# Substitutions in a minibinder against KhpA

The target was the RNA-binding protein KhpA from Chlamydiota.

Target sequence: MKEFVAYIVKNLVDHPDQVKINEVGGTHTVILELSVEKSDIGKIIGKKGKTINAIRALLMSVASRNGIRVNLEILEEPNEGEKEPSAEEEPSAKEESPKEQPVEEQPQEGQ

Starting binder: QPLSPAQRRDSEEFRRDVIRIVGSVFRAADADSPRDAREDFRLYKKIVRLFVEAYENYLLLKAAEAAANQ

The two are predicted to dock like this:
């Protein structure tokens, strides 16, 4: 799956050497974490979100043909750090104990 | 390496699906001007081409993995 997305994204961006895709998840549910150069994020999203919507729709179609659920996430640059909630829950629930506070984070509303 | 006849039929079916899906996405976000319509059409064609090419490469990679596992 990630090779599929990598090929497409690298052909859409100006900095294909900065394209990184991390595949996370189980056997039938996959999360693809896409990282690109900051200046290329707009190219992935496209005008009115046309590009990212098309990419997600097609990716889900390919995954469905293989019996897989896929989610595509675009990682934001670290200087926005507040949008990194994933570090609190899924990586710490099973494989890695809660190192940032125990996944039960009291911020049910955006903290 | 050329696709097998079965892979080629699979790729052609995928191409039709890609055209349908991408066309639906682009139609839902109607262009605001003739220039935007031209840019949208170029992007539409590029996305269709890239997905079909990526799918064909994926089919070849799967075939190579299957052969290596024999």
């Amino acid at each position: 799956m990630k090779e599929f997305v990598a090929y497409i994204v690298k052909n859409l961006v100006d900095h294909p050497d900065q394209v990184k895709i991390n595949e996370v998840g189980g056997t039938h549910t996959v999360i693809l974490e896409l990282s690109v150069e900051k200046s290329d994020i707009g190219k992935i999203i496209g005008k009115k979100g046309k590009t990212i919507n098309a990419i997600r729709a097609l990716l889900m179609s390919v995954a469905s043909r293989n019996g897989i659920r896929v989610n595509l996430e675009i990682l934001e640059e670290p200087n926005e750090g507040e949008k990194e909630p994933s570090a609190e829950e899924e990586p710490s629930a099973k494989e890695e104990s809660p190192k940032e506070q125990p996944v039960e984070e009291q911020p049910q509303e955006g903290q | 390496q050329p696709l097998s006849p079965a892979q080629r039929r699979d790729s052609e079916e995928f191409r039709r699906d890609v055209i349908r899906i991408v066309g639906s996405v682009f139609r839902a976000a109607d262009a605001d001007s003739p220039r935007d319509a031209r840019e949208d059409f170029r992007l539409y064609k590029k996305i269709v081409r890239l997905f079909v090419e990526a799918y064909e490469n994926y089919l070849l990679l799967k075939a190579a993995e299957a052969a290596a596992n024999q």

All structures, and all judgments of stronger, weaker or unchanged binding, were computed rather than measured.

## L50->V and A54->D

Both substitutions fell in the binder's second helix, where L50 rested against the target's N11 and L12, and A54 against its F4 and Y7. Set against the starting design, this variant was predicted to bind far more weakly.

No reliable bound structure emerged. Placing a charge against aromatic rings may have been costly, as may shortening the leucine, but the effects could not be separated. The starting design remained the current lead.

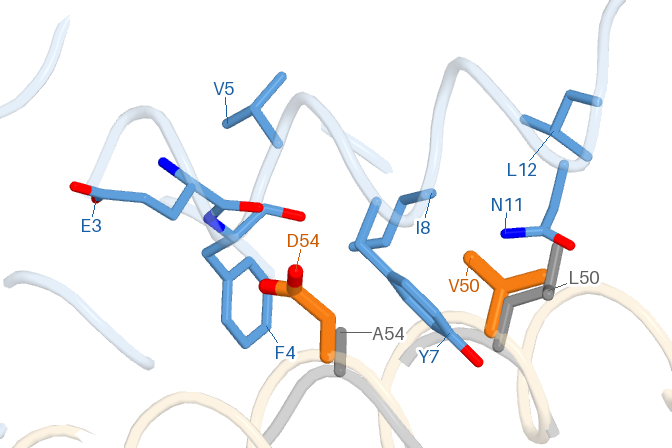
A54->D and L50->V near target F4, Y7, N11 and L12, with old side chains in gray, new ones in orange and target residues in blue. Dashes in these pictures mark polar contacts in a single prediction; only those that persist from model to model count as bonds in the text.

## D17->Y and A54->L

In the binder's first helix, D17 formed a salt bridge with target R65, while binder A54 lay against target F4 and Y7. Calculations indicated that D17->Y with A54->L disfavored complex formation.

The variant's placement was too uncertain to read contacts from. Tyrosine lacks the charge for a salt bridge, and leucine, although hydrophobic, may have been too large for the space beside the rings. Neither was kept.

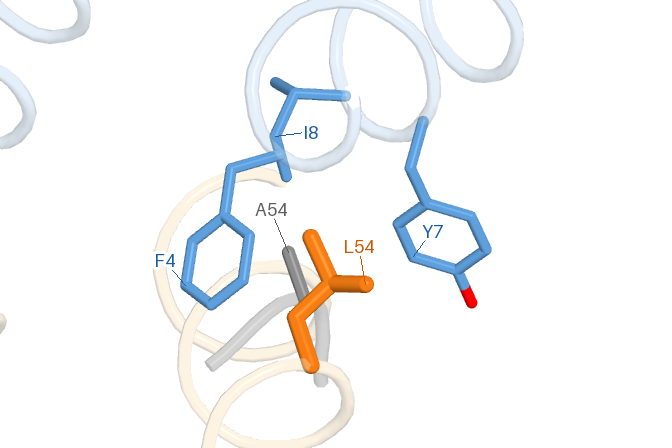
A54->L beside target F4, Y7 and I8.

## D40->Y and E53->W

Two acids in the binder's second helix became aromatics. D40 had lain against target K50 and paired with its charge, and E53 had touched and hydrogen-bonded to target Y7. The modelled interaction lost strength against the current lead.

No dependable pose was found, and the variant was dropped. Exchanging charged, hydrogen-bonding groups for bulky rings was a plausible cause at either site.

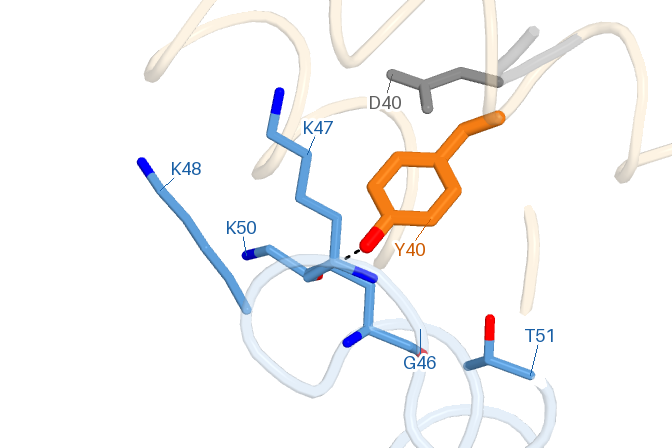
D40->Y near target K47, K48, K50 and T51.

## F51->A and Y55->R

On the binder's second helix, F51 sat among the target's I8, I55 and L58, and Y55 leaned on its F4. The computed verdict on F51->A with Y55->R was beneficial, and this variant became the current lead.

Binder A51 now touched target F4, as did binder F14 from the first helix. Binder R55 lay near target R65, an unpromising pairing of positive charges. Removing the large ring at 51 may have let the helices settle well enough to outweigh that repulsion, although neither substitution was tested alone.

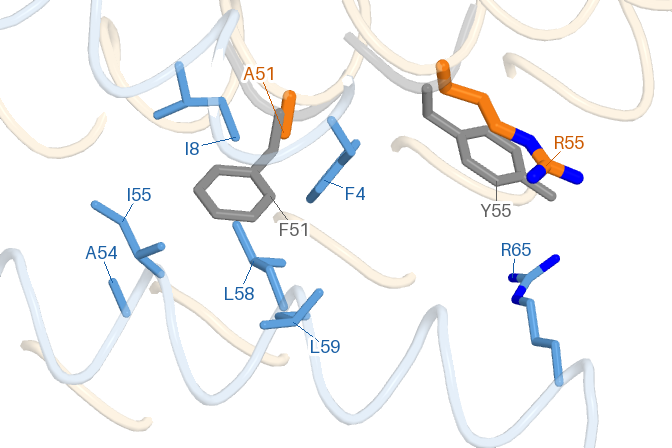
F51->A and Y55->R among target F4, I8, I55, L58 and R65.

## F14->Q and E53->L

Binder F14 now reached the target's F4, V62 and R65, and binder E53 still hydrogen-bonded to target Y7. The binder bearing F14->Q and E53->L underperformed the current lead in the predictions and was set aside.

Of its predecessor's partners, Q14 kept only target R65. L53 touched target Y7 without a hydrogen bond, and binder V22 lost contact with target A54. The cost probably came from reduced hydrophobic cover, the missing hydrogen bond, or both.

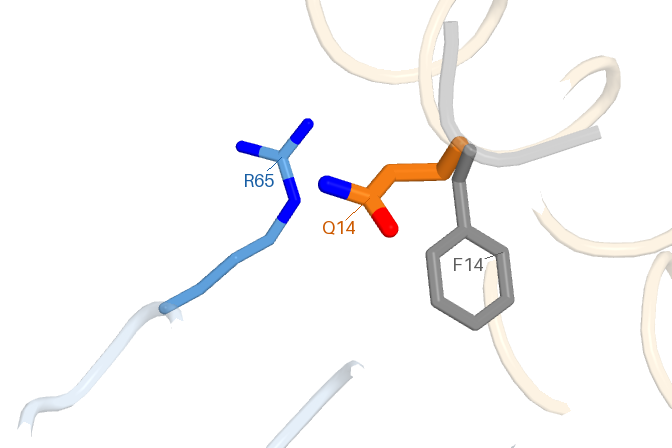
F14->Q beside target R65.

## V25->I and D30->P

Binder V25, late in the first helix, nestled against the target's K50, N53 and A54. In the binder's connecting loop, D30 made a backbone hydrogen bond to target K48. Compared with the current lead, the variant showed far inferior predicted binding and was not retained.

It could not be placed on the target with confidence, so contacts offered no explanation. Isoleucine might have crowded a snug site, or proline might have restricted the loop in this particular sequence.

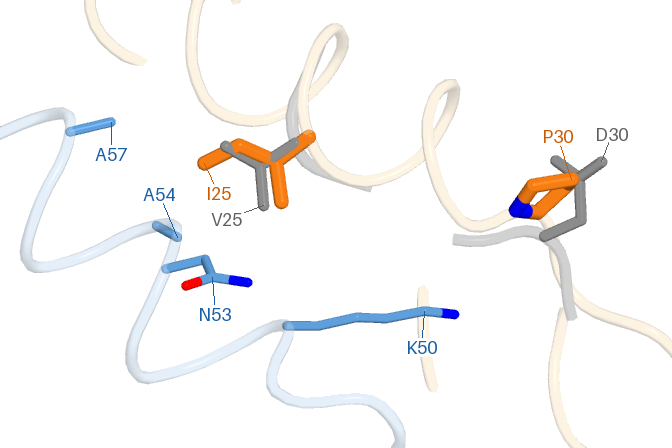
V25->I and D30->P, shown with target K50, N53, A54 and A57.

## V18->Y, A31->E, E53->F and N57->M

Binder V18, in the first helix, contacted target L58, and binder E53 hydrogen-bonded to target Y7. The binder's A31 in the loop and N57 in the second helix only grazed target K50 and Y7, respectively. According to the calculations, the four substitutions strongly disfavored the complex, so the current lead stood.

No trustworthy pose was available. A tyrosine too large for the space beside target L58 and the loss of the glutamate's hydrogen bond were reasonable suspects.

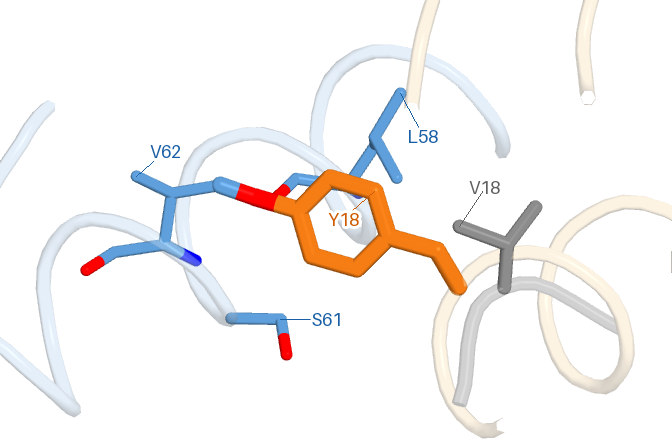
V18->Y near target L58, S61 and V62.

## E13->S, D30->P, D36->E and R55->Y

Binder E13, in the first helix, had no stable partner, and the backbone at binder D30 bonded to target K48. In the second helix, D36 formed a salt bridge with target K47, and R55 sat near target R65. The predicted interaction gained strength over the current lead, and all four substitutions were carried forward.

The restored Y55 lay against target F4 and V62. E36 touched target K47 and paired with K48, P30 preserved the backbone bond, and S13 brushed target R65. Elsewhere, binder A54 reached target I8 and binder Y58 hydrogen-bonded to target N66, while binder A51 left target F4.

Replacing charge repulsion with aromatic packing probably helped, though the gain belonged to the whole set. Proline at 30 was evidently tolerable here.

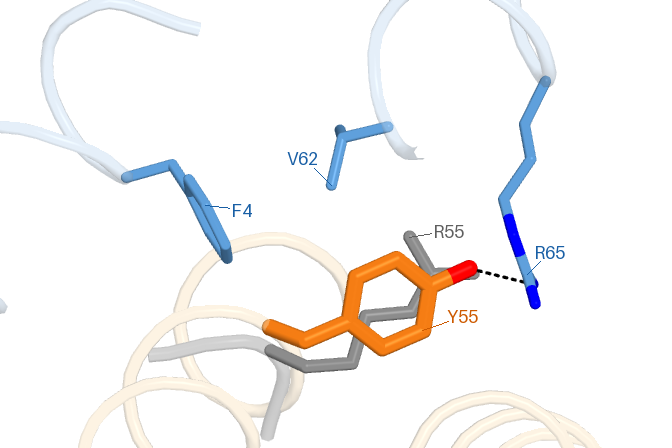
R55->Y among target F4, V62 and R65.

## V18->A and A54->G

Each binder helix had a side chain shortened. V18 had contacted target L58, and A54 had pressed against target F4, Y7 and I8. The pair was judged beneficial for predicted binding, giving a new current lead.

A18 and G54 only skimmed the target, but other binder residues gained contacts: I47 met target A54, and A51 met target F4 and L58. Less bulk may have allowed the helices to seat more closely, repaying glycine's usual cost to helix stability.

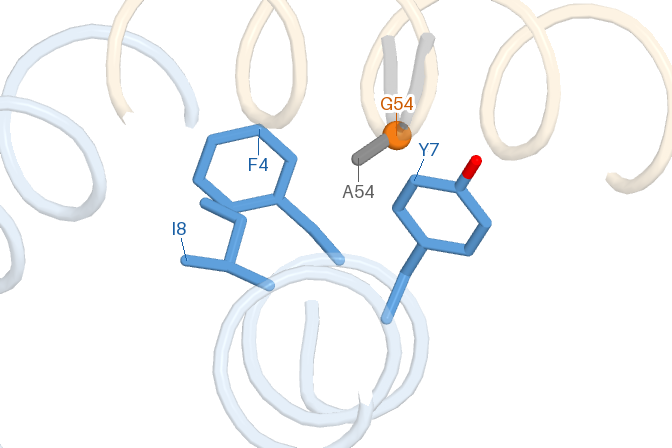
A54->G facing target F4, Y7 and I8.

## A29->E and P30->E

In the binder's loop, A29 touched target K48 and K50 and made a backbone hydrogen bond to the latter, while P30 made one to target K48. With glutamate at both positions, the binder was predicted to underperform the current lead, which stayed in place.

E30 formed a salt bridge with target K50, and binder E36 and D40 paired with target K47. However, E29 had no lasting contact, and the backbone bonds at both positions disappeared. Binder V25, E39 and I47 also lost their links to target N53, K47 and T51, respectively. New charge pairs apparently could not compensate for a loop that fitted less well.

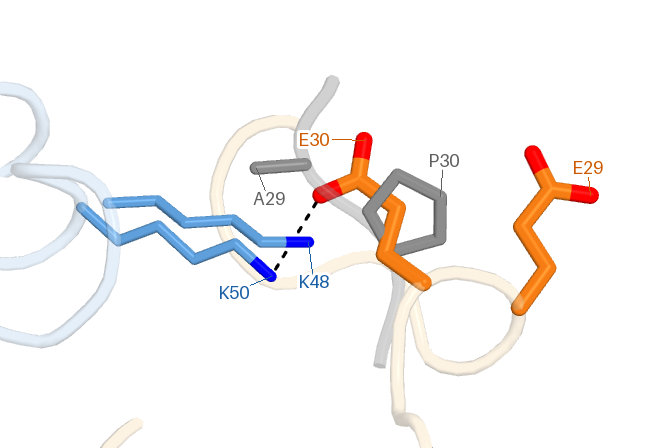
A29->E and P30->E beside target K48 and K50.

## I21->W and V25->W

Two tryptophans entered the binder's first helix, where I21 had covered target A57 and L58, and V25 had met target K50, N53 and A54. Set beside the current lead, the variant had inferior computed binding and was discarded.

W21 retained only target A57. W25 touched target N53 and A54 and hydrogen-bonded to the N53 backbone. Binder I47 gained target L12, but binder P30 and D32 lost their bonds to target K48, and binder E39 its bridge to target K47. The large rings may have pushed the loop region away from these lysines.

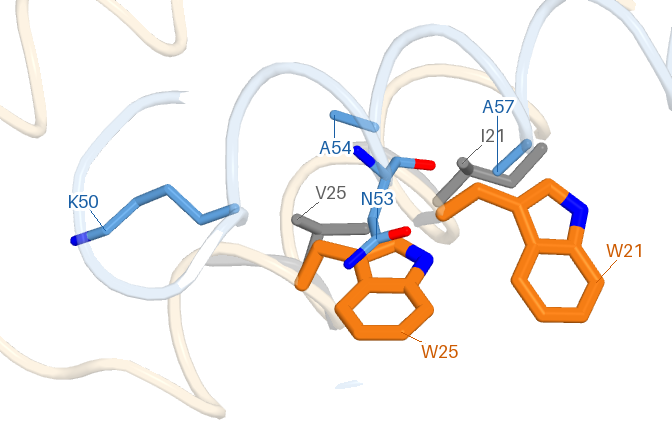
I21->W and V25->W near target K50, N53, A54 and A57.

## P2->H and G54->A

P2, near the binder's N-terminus, made no consistent contact, and binder G54 lightly touched target F4 and Y7. Calculations indicated that P2->H with G54->A made complex formation less favorable, so neither was adopted.

H2 likewise found no partner. Binder A54 regained contact with target F4, Y7 and I8, while binder A51 lost target F4. With position 2 off the interface, the added methyl group was the likelier cause, perhaps propping the helix away from the target. A residue can touch more of the target while the whole design fits less well.

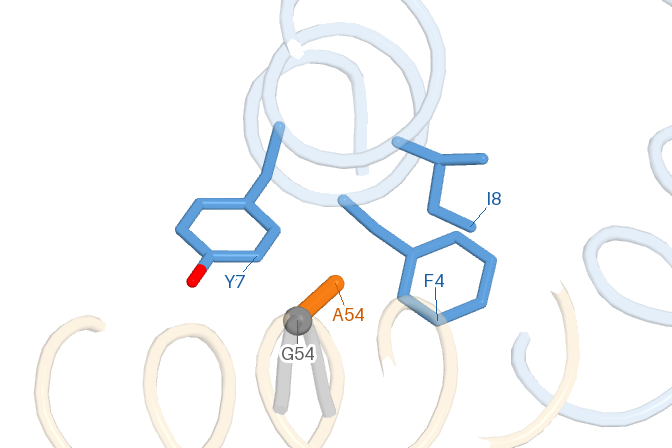
G54->A facing target F4, Y7 and I8.

## D10->S, V22->I, V25->R and E39->D

Binder D10, in the first helix, and E39, in the second, formed salt bridges with target R65 and K47, respectively. Binder V22 lay on target A54 and L58, and binder V25 on target K50, N53 and A54. The modelled interaction lost a great deal of strength against the current lead, and the variant went no further.

Neither S10 nor D39 kept its salt bridge, and R25 merely grazed target N53 and A57. I22 held the same partners as valine. Binder I21 lost target L58, although binder D40 gained packing against target K50. Lost charge pairing and poorer hydrophobic fit probably added together.

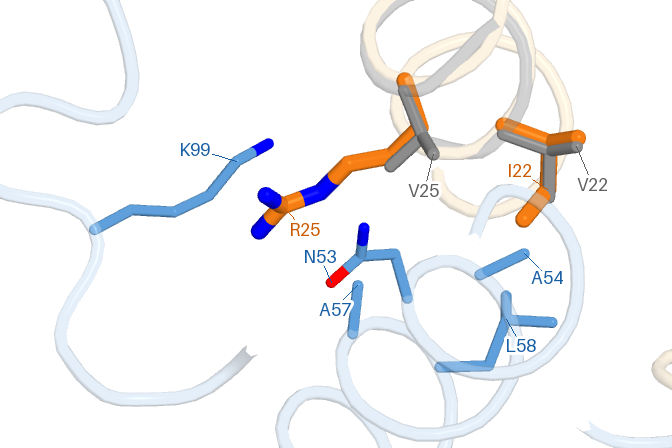
V25->R and V22->I near target N53, A54, A57 and L58.

## V25->I and A29->G

Binder V25 occupied its site on target K50, N53 and A54, while binder A29 held the loop against target K48 and K50. The predicted effect of V25->I with A29->G was detrimental, leaving the current lead unchanged.

I25 kept valine's partners, but G29 scarcely reached target K50. Binder F26 gained a backbone hydrogen bond to that lysine, while binder P30 lost its bond to target K48 and binder I21 slipped off target L58. Glycine may have loosened the loop, and isoleucine may have nudged the helix.

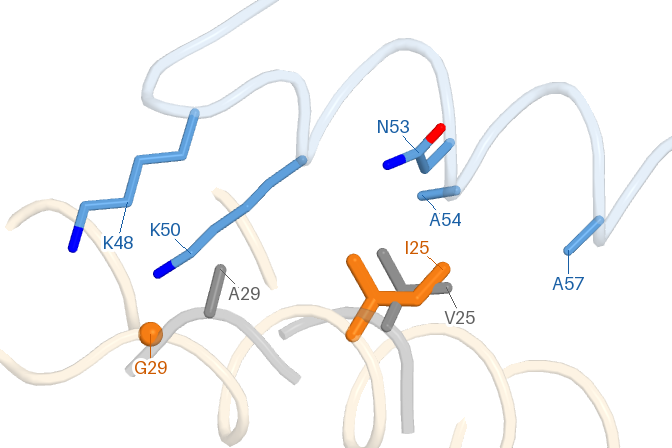
V25->I and A29->G beside target K48, K50, N53 and A54.

## A31->S and Y58->H

Binder A31 made only glancing contact with target K50. Y58, toward the end of the binder's second helix, touched target M1 and V62 and hydrogen-bonded to target N66. The binder bearing A31->S and Y58->H was predicted to perform about as well as the current lead, and did not replace it.

S31 stayed peripheral, and H58 kept the hydrogen bond without the packing. This suggested that the tyrosine's nonpolar contacts contributed little.

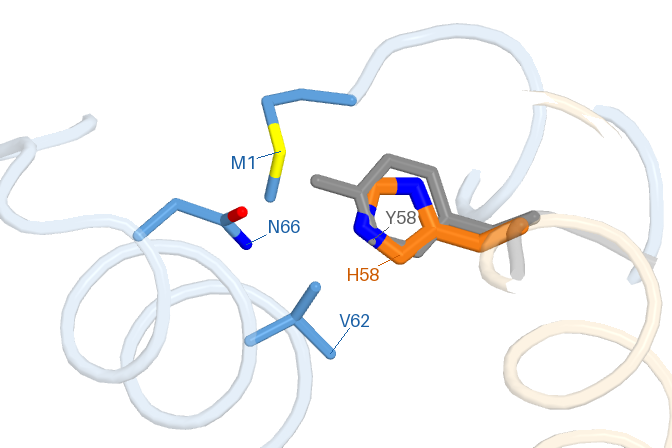
Y58->H near target M1, V62 and N66.

## A6->E, V25->I, A29->G and G54->A

Binder A6, early in the first helix, had no regular partner. Binder V25 contacted target K50, N53 and A54, binder A29 met target K48 and K50, and binder G54 skimmed target F4 and Y7. Weighed against the current lead, the variant was predicted to bind less well and was not kept.

E6 found no partner either, I25 retained valine's contacts, and G29 kept only the backbone bond to target K50. The salt bridge to target K47 passed from binder E39 to E36. Binder A54 again met target F4, Y7 and I8 as binder A51 lost F4, consistent with the methyl group acting as a spacer, though the other substitutions may have contributed.

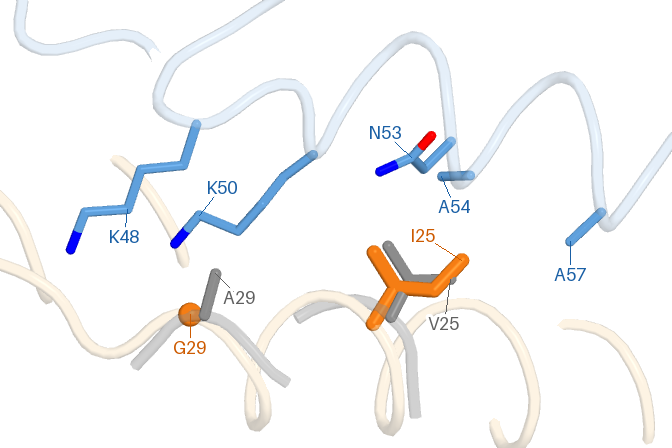
V25->I and A29->G with target K48, K50, N53, A54 and A57.

## The resulting design

The best design overall was the V18->A and A54->G variant, whose predicted binding was far better than that of the starting binder. It also carried E13->S, D30->P, D36->E and F51->A, with position 55 back at its original tyrosine.

Final binder: QPLSPAQRRDSESFRRDAIRIVGSVFRAAPADSPREAREDFRLYKKIVRLAVEGYENYLLLKAAEAAANQ

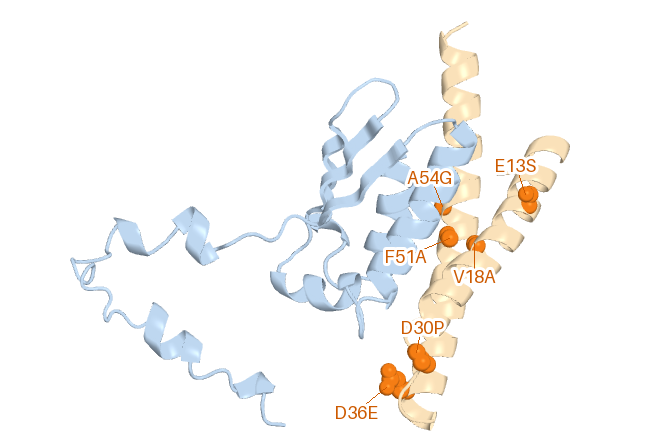
The whole final complex, with the target in pale blue, the binder in pale orange and side chains that differ from the start as orange spheres.

## What KhpA wants from a binder

The predictions favored a hydrophobic face of well-matched sizes against the target's helices. Binder F14 and Y55 supplied aromatic rings for target F4, V62 and R65. Binder I21, V22, V25 and I47 laid aliphatic side chains around target A54 and L58, and binder L50 covered target I8, N11 and L12. Among these larger residues, the best design had small ones: alanine at 18 and 51, and glycine at 54.

Around that face, the predictions favored complementary polar groups. Binder D10 and D17 paired with target R65, and binder D32, E36, E39 and D40 with the target's cluster of K47, K48 and K50. Binder A29 and P30 provided backbone hydrogen bonds in the same region, and binder E53 hydrogen-bonded to target Y7. Binder positions 31 and 58 appeared more forgiving.

Because substitutions always came in groups, lessons about single positions remained inferences. With that caution, the predictions argued against bulk at binder positions 18, 21 and 54, anything larger than valine at 25, hydrophobic replacements for E53, removing acids that paired with the target, and adding loop charges at the expense of backbone hydrogen bonds.